Scientist: The target is a DUF695 domain-containing protein from Lysobacter, and the binder is a 65-residue minibinder.
Target sequence: MSDNWDFYFCHVDDHPASIFVDIGIGDAPPRDEYPLRQHLRLRLRAPRDDGLSSEDEFETLATIEDRLNEACARHDLLYVGRCTSDGRRDFIFYARSGHESTDWLAETMAAEPGYGYETGVEADPGWGAYFEFLYPDEEGFNFISNRQVLDALTRNGDALAQPRQIDHWAYFPQPEQRAGFIERMTALGFQVRELLEPDADRSDYGVKLWREDIPGHDRIEAITLPLLRAARECGGGYDGWECRVVTSGRPR
Starting binder, our first reference: MYDDIKVYLSVDEDGEYYISNSTDLPDNAVEIPSIVANLSPEERRKKLRGFDFIYFYYYFGLDGR

Computed backbone of the complex, before any changes:
């Protein structure tokens, strides 16, 4: 039972969104056994101005989620993820064929009579809501990967506040694609540090480029997304980044 | 794809530490486990649920504006 949950941020209809999803279930999804999608659309009572959930509502929303997950197990449904955006929290479940009643959702929400909500059931044998909406795309996985680098920097004493050289890698099937990427990124202030040429062991064309940046939580997406998008648009892929650990109170 | 997310620690000849999620790594690079690597699935889910809320403040600010 791989229950490998993670979160990422994105935009849904130009609104900020937070997705919390069971990524692990996607490795071997029981689509044949659970072809129906059920949902609960919960209206937040105290959203932030941007439509995300607030600190004041955190404990109540966590309690609701725990009740839903427990009820889900009792009724033989699969809770696979949720999206928070625009003053709403959408919970997504998968159900066995013939399990079209959402009475279990209404029974669960009876403990919270102050919350407005909507429920629904749709056929979803391809698990489209999971794979095409909840499951991270390339940018969603980039968010998760960046967060893990920042977590590691923090655990090593870095306050994420000091500018430093950040090195980035990208790879392309053809040298012309790499050259186009370099042109775009040098216009944004990146500098080429190394060209990585094909050899007997690999056939792609790499580049290591750098810029001085602060790898803060509020900045890292704005740093890496242009690289990721440019690499994809040029026909290659963004690999990742590296920086020196800068310990708190010591300028480097 | 999620299993492909790895973070590495390395050290250069001057003793400076580096953190990387690139696949172009020096020979002394070692993988750093995530903060949730040793948790049960339920413990992991509950921990990350609380952790994502903190990132709202970093990523979108305290009041969302």
């Amino acid at each position: 039972m791989s229950d490998n949950w993670d979160f990422y941020f994105c935009h849904v209809d130009d609104h900020p969104a937070s997705i919390f999803v069971d990524i692990g279930i996607g490795d071997a999804p029981p689509r044949d056994e659970y072809p129906l999608r059920q949902h609960l659309r919960l209206r937040l009572r105290a959203p932030r101005d941007d439509g995300l959930s607030s600190e004041d509502e955190f404990e109540t929303l966590a309690t609701i989620e725990d009740r839903l997950n427990e009820a889900c197990a009792r009724h033989d449904l699969l809770y696979v993820g949720r999206c928070t955006s625009d003053g709403r929290r959408d919970f997504i479940f998968y159900a066995r064929s013939g399990h079209e009643s959402t009475d279990w959702l209404a029974e669960t929400m009876a403990a919270e009579p102050g919350y407005g909500y909507e429920t629904g059931v749709e056929a979803d044998p391809g698990w489209g809501a999971y794979f095409e909406f909840l499951y991270p795309d390339e940018e969603g996985f980039n968010f998760i990967s960046n967060r893990q680098v920042l977590d590691a920097l923090t655990r090593n004493g870095d306050a994420l506040a000091q500018p430093r050289q950040i090195d980035h890698w990208a790879y392309f099937p053809q040298p012309e694609q790499r050259a186009g990427f370099i042109e775009r990124m040098t216009a944004l202030g990146f500098q080429v540090r190394e060209l990585l040429e094909p050899d007997a062991d690999r056939s792609d064309y790499g580049v290591k480029l750098w810029r001085e940046d602060i790898p803060g939580h509020d900045r890292i997406e704005a740093i890496t997304l242009p690289l990721l998008r440019a690499a994809r648009e040029c026909g290659g892929g963004y690999d990742g980044w590296e920086c020196r650990v800068v310990t708190s109170g010591r300028p480097r | 794809m999620y299993d492909d997310i790895k973070v590495y620690l390395s050290v250069d000849e001057d003793g400076e530490y580096y953190i990387s999620n690139s696949t172009d790594l020096p020979d002394n690079a070692v993988e750093i486990p995530s903060i949730v690597a040793n948790l049960s699935p339920e413990e992991r889910r509950k921990k990350l649920r609380g952790f994502d809320f903190i990132y709202f403040y970093y990523y979108f600010g305290l009041d969302g504006r």
Everything we discuss here, structures and outcomes alike, is computed; no assay has measured any of it. Is M1Y plus S20Y a gain-of-affinity pair of substitutions?

Colleague: No, predicted affinity is about unchanged, so the reference stays as it is. M1 sits in the binder's N-terminal loop and packs against the target's F141; Y1 leans on the target's Y135 instead. S20 is on the binder's second strand, where its side chain hydrogen-bonds to the backbone of W241 and touches E242. Y20 gives up that hydrogen bond but lies against W169 and E242. My inference is that the larger aromatic surface roughly pays for the lost polar contact.

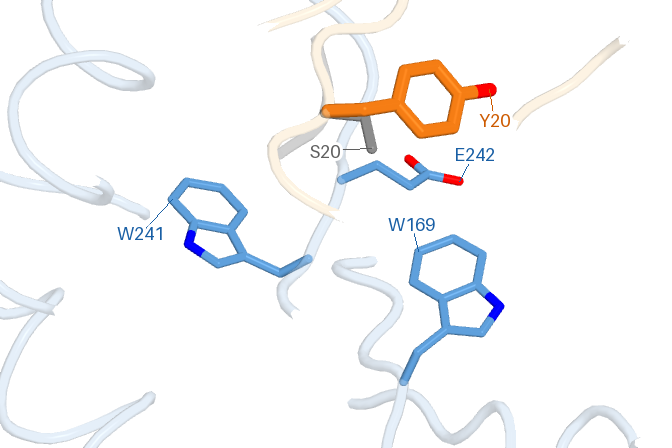
Close-up of S20Y, with the old side chain in gray, the new one in orange and target residues W169, W241 and E242 in blue. Dashes in these pictures mark polar contacts in a single prediction; the description keeps to bonds found in a majority of the models.

Scientist: Now introduce L9I into the reference. What happens to binding?

Colleague: Binding is expected to stay put, and L9 is kept. This residue is on the binder's first strand, at the margin of the interface, and both L9 and I9 only graze the target's N156. Leucine and isoleucine are equally greasy and the same size, so a swap at such a lightly used spot probably has little to act on.

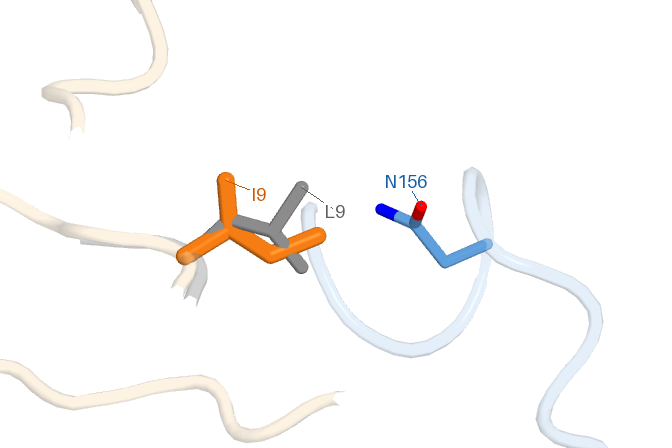
Close-up of L9I beside target residue N156.

Scientist: Rate Y58L as positive, negative or null for affinity.

Colleague: Positive, most likely, and by a plain margin. Y58L is carried forward, so the reference now has L58. The position is near the end of the binder's helix, where Y58 packs on the target's H217, and L58 keeps that contact with a smaller, wholly nonpolar side chain. Elsewhere, the binder's E42 no longer sits close to the target's D66, which removes a meeting of like charges, while F51 loses its packing on F7. These contacts don't really account for the gain.

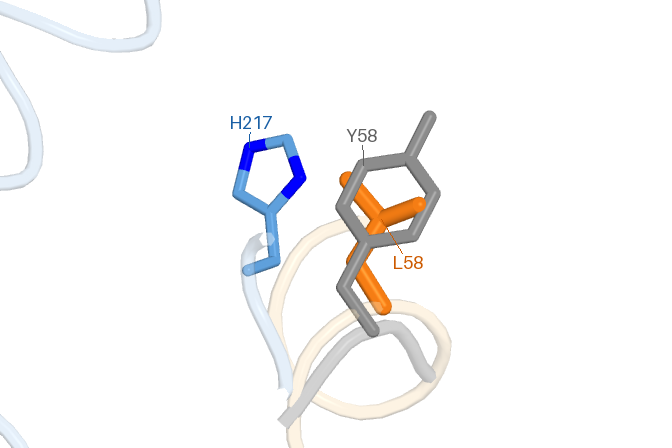
Close-up of Y58L beside target residue H217.

Scientist: Would one anticipate weaker predicted binding from the F53Q variant than from the reference?

Colleague: No, comparable binding is anticipated, and F53 stays. It is on the binder's helix, packed against the target's E55, and Q53 rests on the same residue. A polar side chain is at ease next to a charged one, which may be why losing the aromatic ring costs so little here. The binder's F51 also regains its contact with F7.

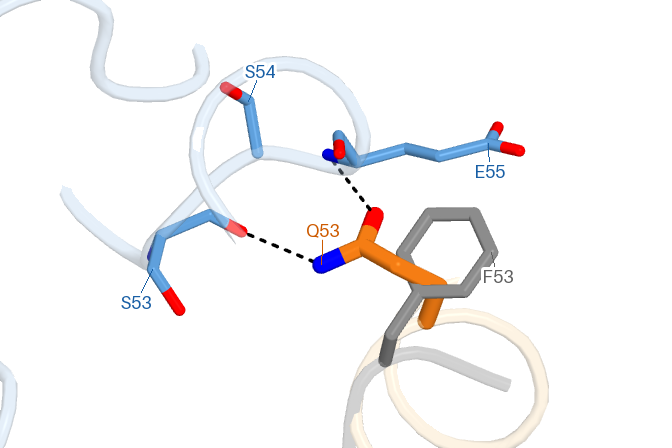
Close-up of F53Q, with target residues S53, S54 and E55.

Scientist: Does the design with I35L and Y55Q lose or gain affinity relative to the reference?

Colleague: It is predicted to lose affinity, plainly, so neither substitution is kept. I35 is in the loop before the helix, and L35 packs on the target's D151 and R155 just as I35 does. The contacts change far more at 55, in the helix. Y55 packs on F7, F9, R147 and H217 and hydrogen-bonds to D151; Q55 only brushes F9. Losing that aromatic contact is the likelier cause, though the two substitutions are tested together and the split between them isn't proven.

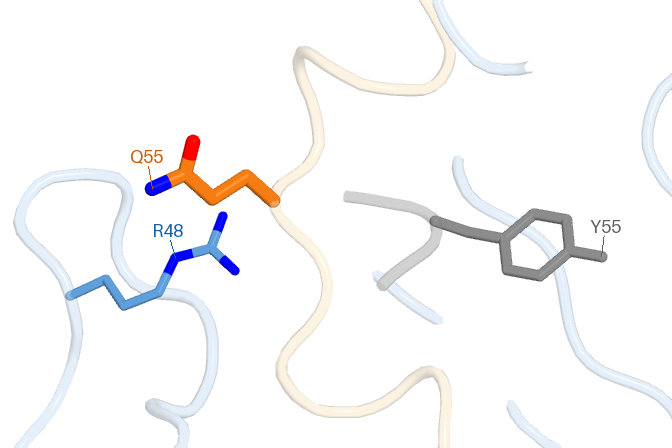
Close-up of Y55Q, with the old binder laid onto the new pose and target residue R48 drawn.

Scientist: Is Y18I a gain-of-affinity substitution?

Colleague: No, the model has affinity about unchanged, and Y18 remains. On the binder's second strand, Y18 lies across the target's E242, C243 and R244, and I18 covers the same three. The binder's D12 and D14 also pick up salt bridges with R244. It seems that this strand position doesn't depend on an aromatic ring, since a nonpolar side chain without one covers the same ground.

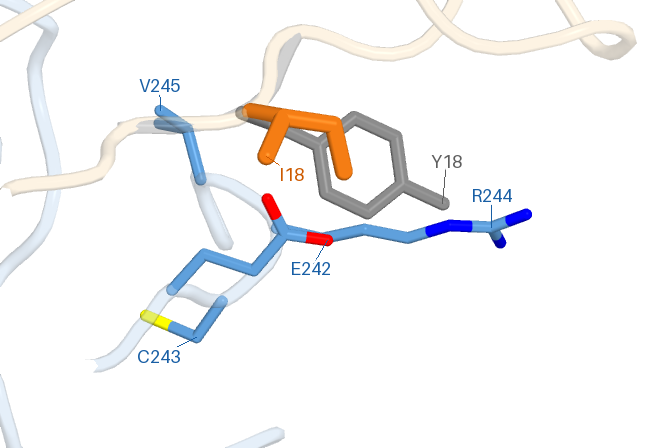
Close-up of Y18I, with target residues E242, C243, R244 and V245.

Scientist: Take Y2F together with R44E. What happens to binding?

Colleague: Binding is predicted to fall by a large amount, and both are dropped. Y2, in the N-terminal loop, is a busy residue: it packs on the target's N4, D6, I23, F141 and I144 and hydrogen-bonds to D6. F2 has no hydroxyl to make that bond, and it shifts to Y135, keeping only F141 from the old set. R44, early in the helix, lightly touches S2, D3 and N4; E44 lightly touches D3 and W5, placing a negative charge near the acidic D3. Both changes look unfavorable, and the pair can't say how much each one costs.

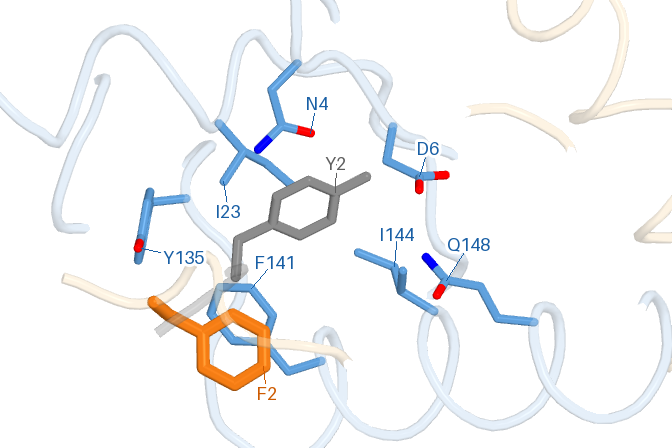
Close-up of Y2F, with target residues N4, D6, I23, Y135, F141, I144 and Q148.

Scientist: Rate E16N plus Y55F as positive, negative or null for affinity.

Colleague: Negative, most likely, and plainly so; the reference keeps E16 and Y55. E16, on the second strand, barely reaches the target's R244, while N16 packs on it but carries no charge to offer the arginine. F55 holds all the packing of Y55, on F7, F9, R147 and H217, yet loses the hydrogen bond to D151. That missing bond is a reasonable suspect, but E16N came along too, so the blame can't be assigned firmly.

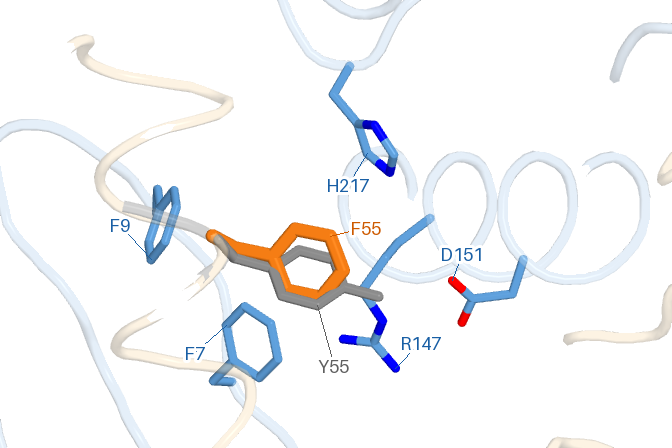
Close-up of Y55F, with target residues F7, F9, R147, D151 and H217.

Scientist: Would one anticipate the variant with S22N and F56L to show weaker predicted binding than the reference?

Colleague: No, about equal binding is anticipated, and neither substitution is adopted. S22 is in the loop after the second strand, packed on the target's W169 and G240 and hydrogen-bonded to D239; N22 keeps the packing and loses the hydrogen bond. F56, on the helix, packs on F9, S18 and L52, and L56 holds on to F9 and L52. Leucine is still nonpolar, which probably suits the greasy part of that contact.

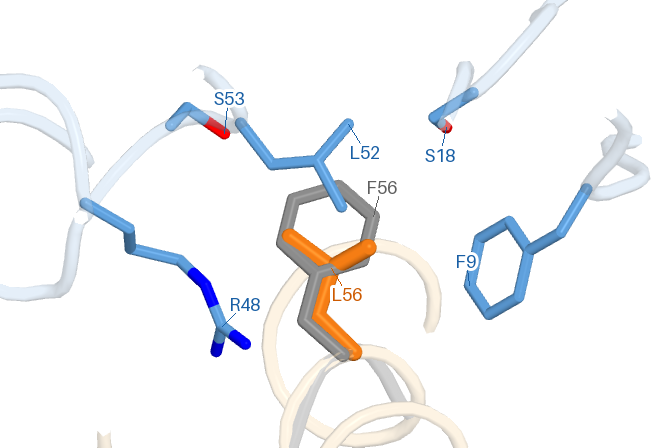
Close-up of F56L, with target residues F9, S18, R48, L52 and S53.

Scientist: Does S10Y lose or gain affinity relative to the reference?

Colleague: Neither, by the predictions, and S10 stays. On the binder's first strand, S10 hardly meets the target's E242, whereas Y10 packs on it and hydrogen-bonds to it. Meanwhile Y18 leaves E242, S20 loses its hydrogen bond to the backbone of W241, and S22 loses its packing on G240. The new contact probably does no more than offset those losses.

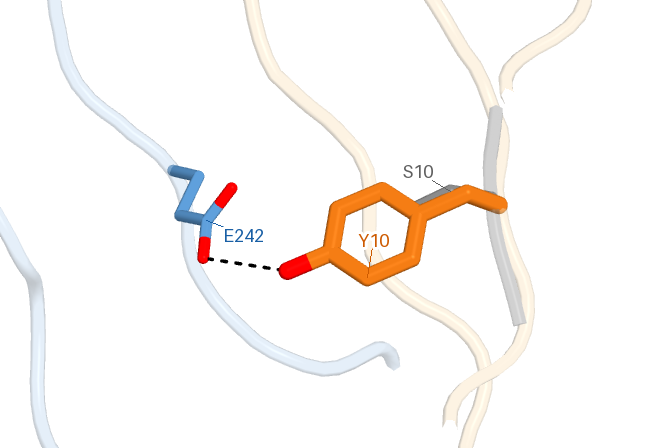
Close-up of S10Y beside target residue E242.

Scientist: Is I19L a gain-of-affinity substitution?

Colleague: No, affinity is modelled as about the same, so I19 is retained. It sits on the second strand, packed on the target's A152, L153, N156 and V245, with a backbone-to-backbone hydrogen bond to C243. L19 keeps all of that except N156, and E16 gains a salt bridge with R244. One nonpolar side chain replaces another of equal size, so a small effect is unsurprising.

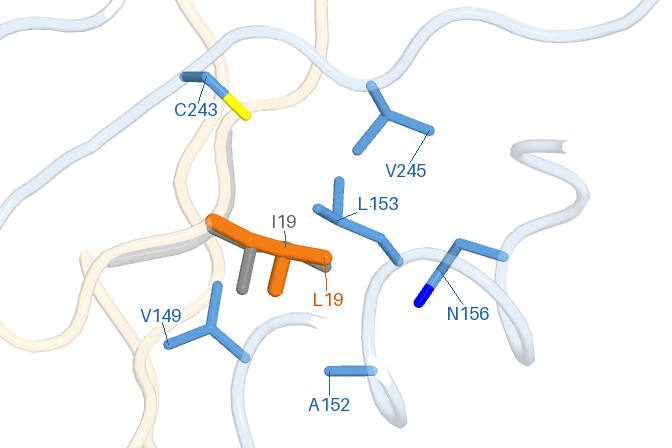
Close-up of I19L, with target residues V149, A152, L153, N156, C243 and V245.

Scientist: Put N21Y and I35Y in together. What happens to binding?

Colleague: A large drop in binding is predicted, and both are rejected. N21, in the loop after the second strand, hydrogen-bonds through its side chain to S145 and to the backbone of W241, and packs on V149. Y21 loses those side-chain bonds, bonding to N142 instead and packing on N142, S145, G240 and W241. I35 packs on D151 and R155, which Y35 barely touches. Y2 also loses its contacts with D6 and I144. Tyrosine's bulk may disturb the fit, but the pair doesn't show at which position.

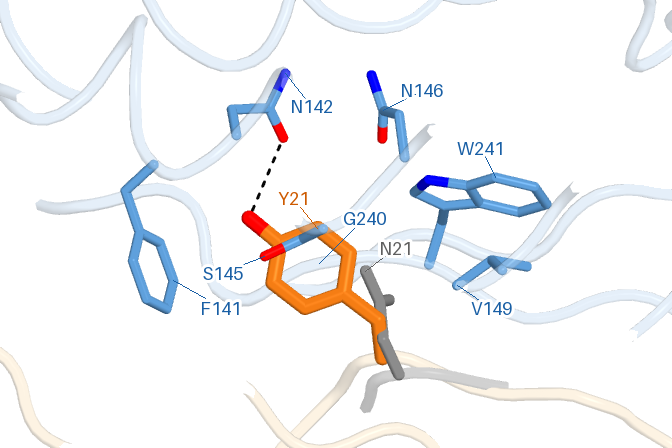
Close-up of N21Y, with target residues F141, N142, S145, N146, V149, G240 and W241.

Scientist: Rate D52E plus Y57E as positive, negative or null for affinity.

Colleague: Positive, most likely, by a plain margin. Both are carried forward, so the reference now has E52, E57 and L58. In the helix, D52 forms a salt bridge with the target's R82. E52 keeps it, and also packs on F7 and hydrogen-bonds to S18. At 57, the old tyrosine and the new glutamate both barely touch R48. The longer acid at 52 is the more visible improvement, but without the two tested apart, Y57E may contribute as well.

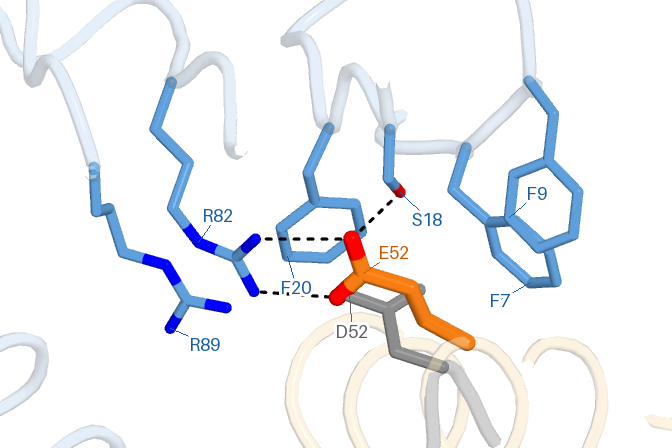
Close-up of D52E, with target residues F7, F9, S18, F20, R82 and R89.

Scientist: Would one anticipate a predicted loss of binding from Y17F plus F56Y, compared with the reference?

Colleague: No, comparable binding is anticipated, and Y17 and F56 both stay. Y17 is on the second strand, and F17 repeats its packing on V245 and its backbone-to-backbone hydrogen bond there. On the helix, Y56 keeps F56's contacts with F9, S18 and L52 and adds R48 and S53. The extra contacts bring no predicted benefit, and nothing in them says why.

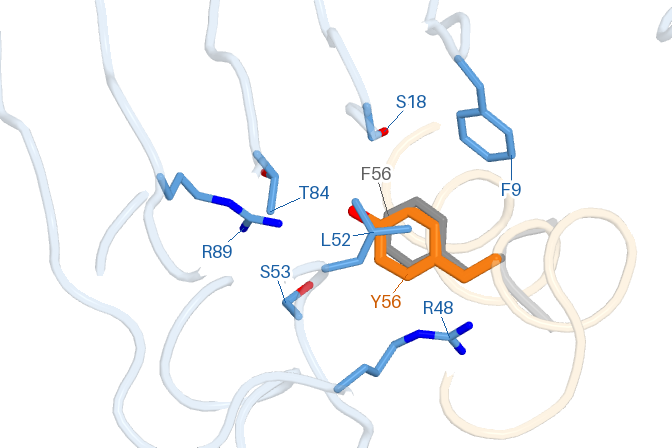
Close-up of F56Y, with target residues F9, S18, R48, L52, S53, T84 and R89.

Scientist: Does Y17E lose or gain affinity relative to the reference?

Colleague: Neither loss nor gain is expected, and Y17 is kept. E17 still packs on V245 and still makes the backbone-to-backbone hydrogen bond with it. That bond doesn't involve the side chain, which may be why the position accepts an acid as readily as an aromatic ring.

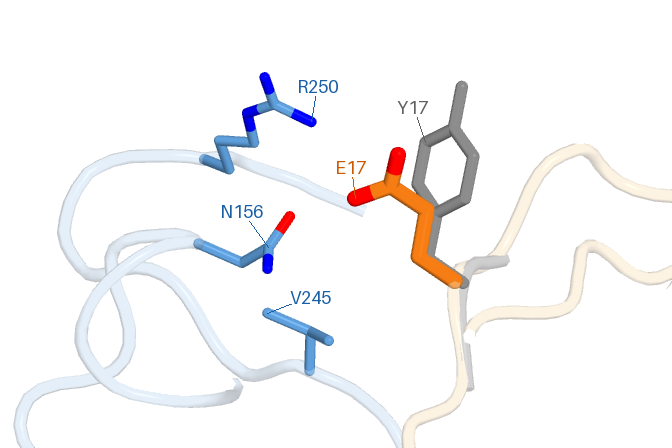
Close-up of Y17E, with target residues N156, V245 and R250.

Scientist: Is D63N a gain-of-affinity substitution?

Colleague: No, affinity is predicted to be about unchanged, and D63 stays. It lies in the C-terminal loop, where both D63 and N63 only skim the target's R48 and D49. One neighbor is positive and the other negative, so removing the charge probably gives up about as much as it gains.

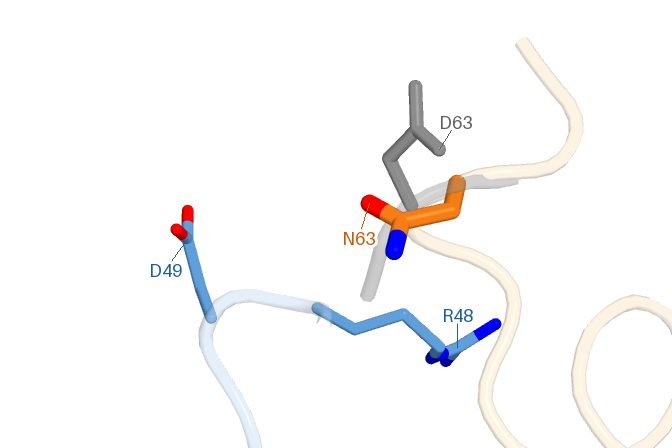
Close-up of D63N, with target residues R48 and D49.

Scientist: Which design ends up as the overall best?

Colleague: The reference as it now stands, which is the start plus Y58L, D52E and Y57E. It is predicted to bind better than the start.
Final binder: MYDDIKVYLSVDEDGEYYISNSTDLPDNAVEIPSIVANLSPEERRKKLRGFEFIYFELYFGLDGR

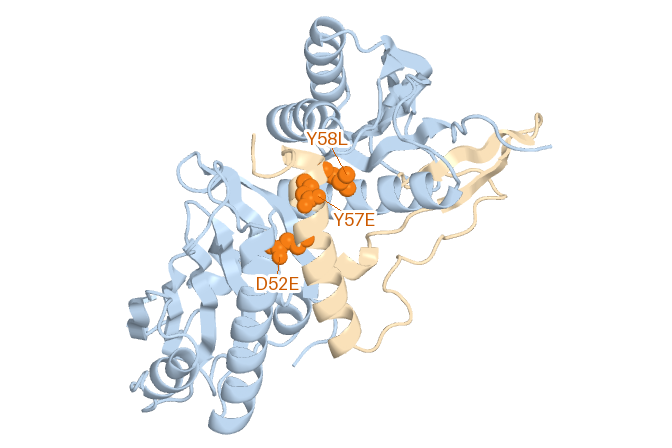
The whole final complex, with the target in pale blue, the binder in pale orange and the side chains that differ from the start as orange spheres.

Scientist: So what does this target want from a binder?

Colleague: The predictions favor a helix with a greasy, aromatic face and well-placed charges. Y55 carries much of it: it wants an aromatic ring over F7, F9, R147 and H217, and probably the hydroxyl that reaches D151, since both replacements are predicted to be worse, each alongside another change. F56 needs a nonpolar or aromatic side chain against F9 and L52; leucine and tyrosine both serve. At 58, leucine is favored over tyrosine beside H217. At 52, an acid suits R82, and glutamate looks better than aspartate, with Y57E sharing the credit. R49 forms salt bridges with the acidic E65 and D66, so a positive charge makes sense there, though no design tests it.

In the N-terminal loop, Y2 offers both a ring for F141 and I144 and a hydrogen bond to D6. After the second strand, N21 fits a small polar niche by S145 and W241. The second strand itself pairs with C243 and V245 through its backbone, so positions 17, 18 and 19 tolerate the several side chains tried.

What to avoid, as far as the predictions go, is stripping the ring or hydroxyl from Y55, removing the hydroxyl of Y2, placing an acid at 44 near D3, and putting tyrosine at 21 or 35. All of these warnings come from paired substitutions, so the share of each remains open. At the margins, positions 9, 10 and 63 offer little to gain from the changes tried.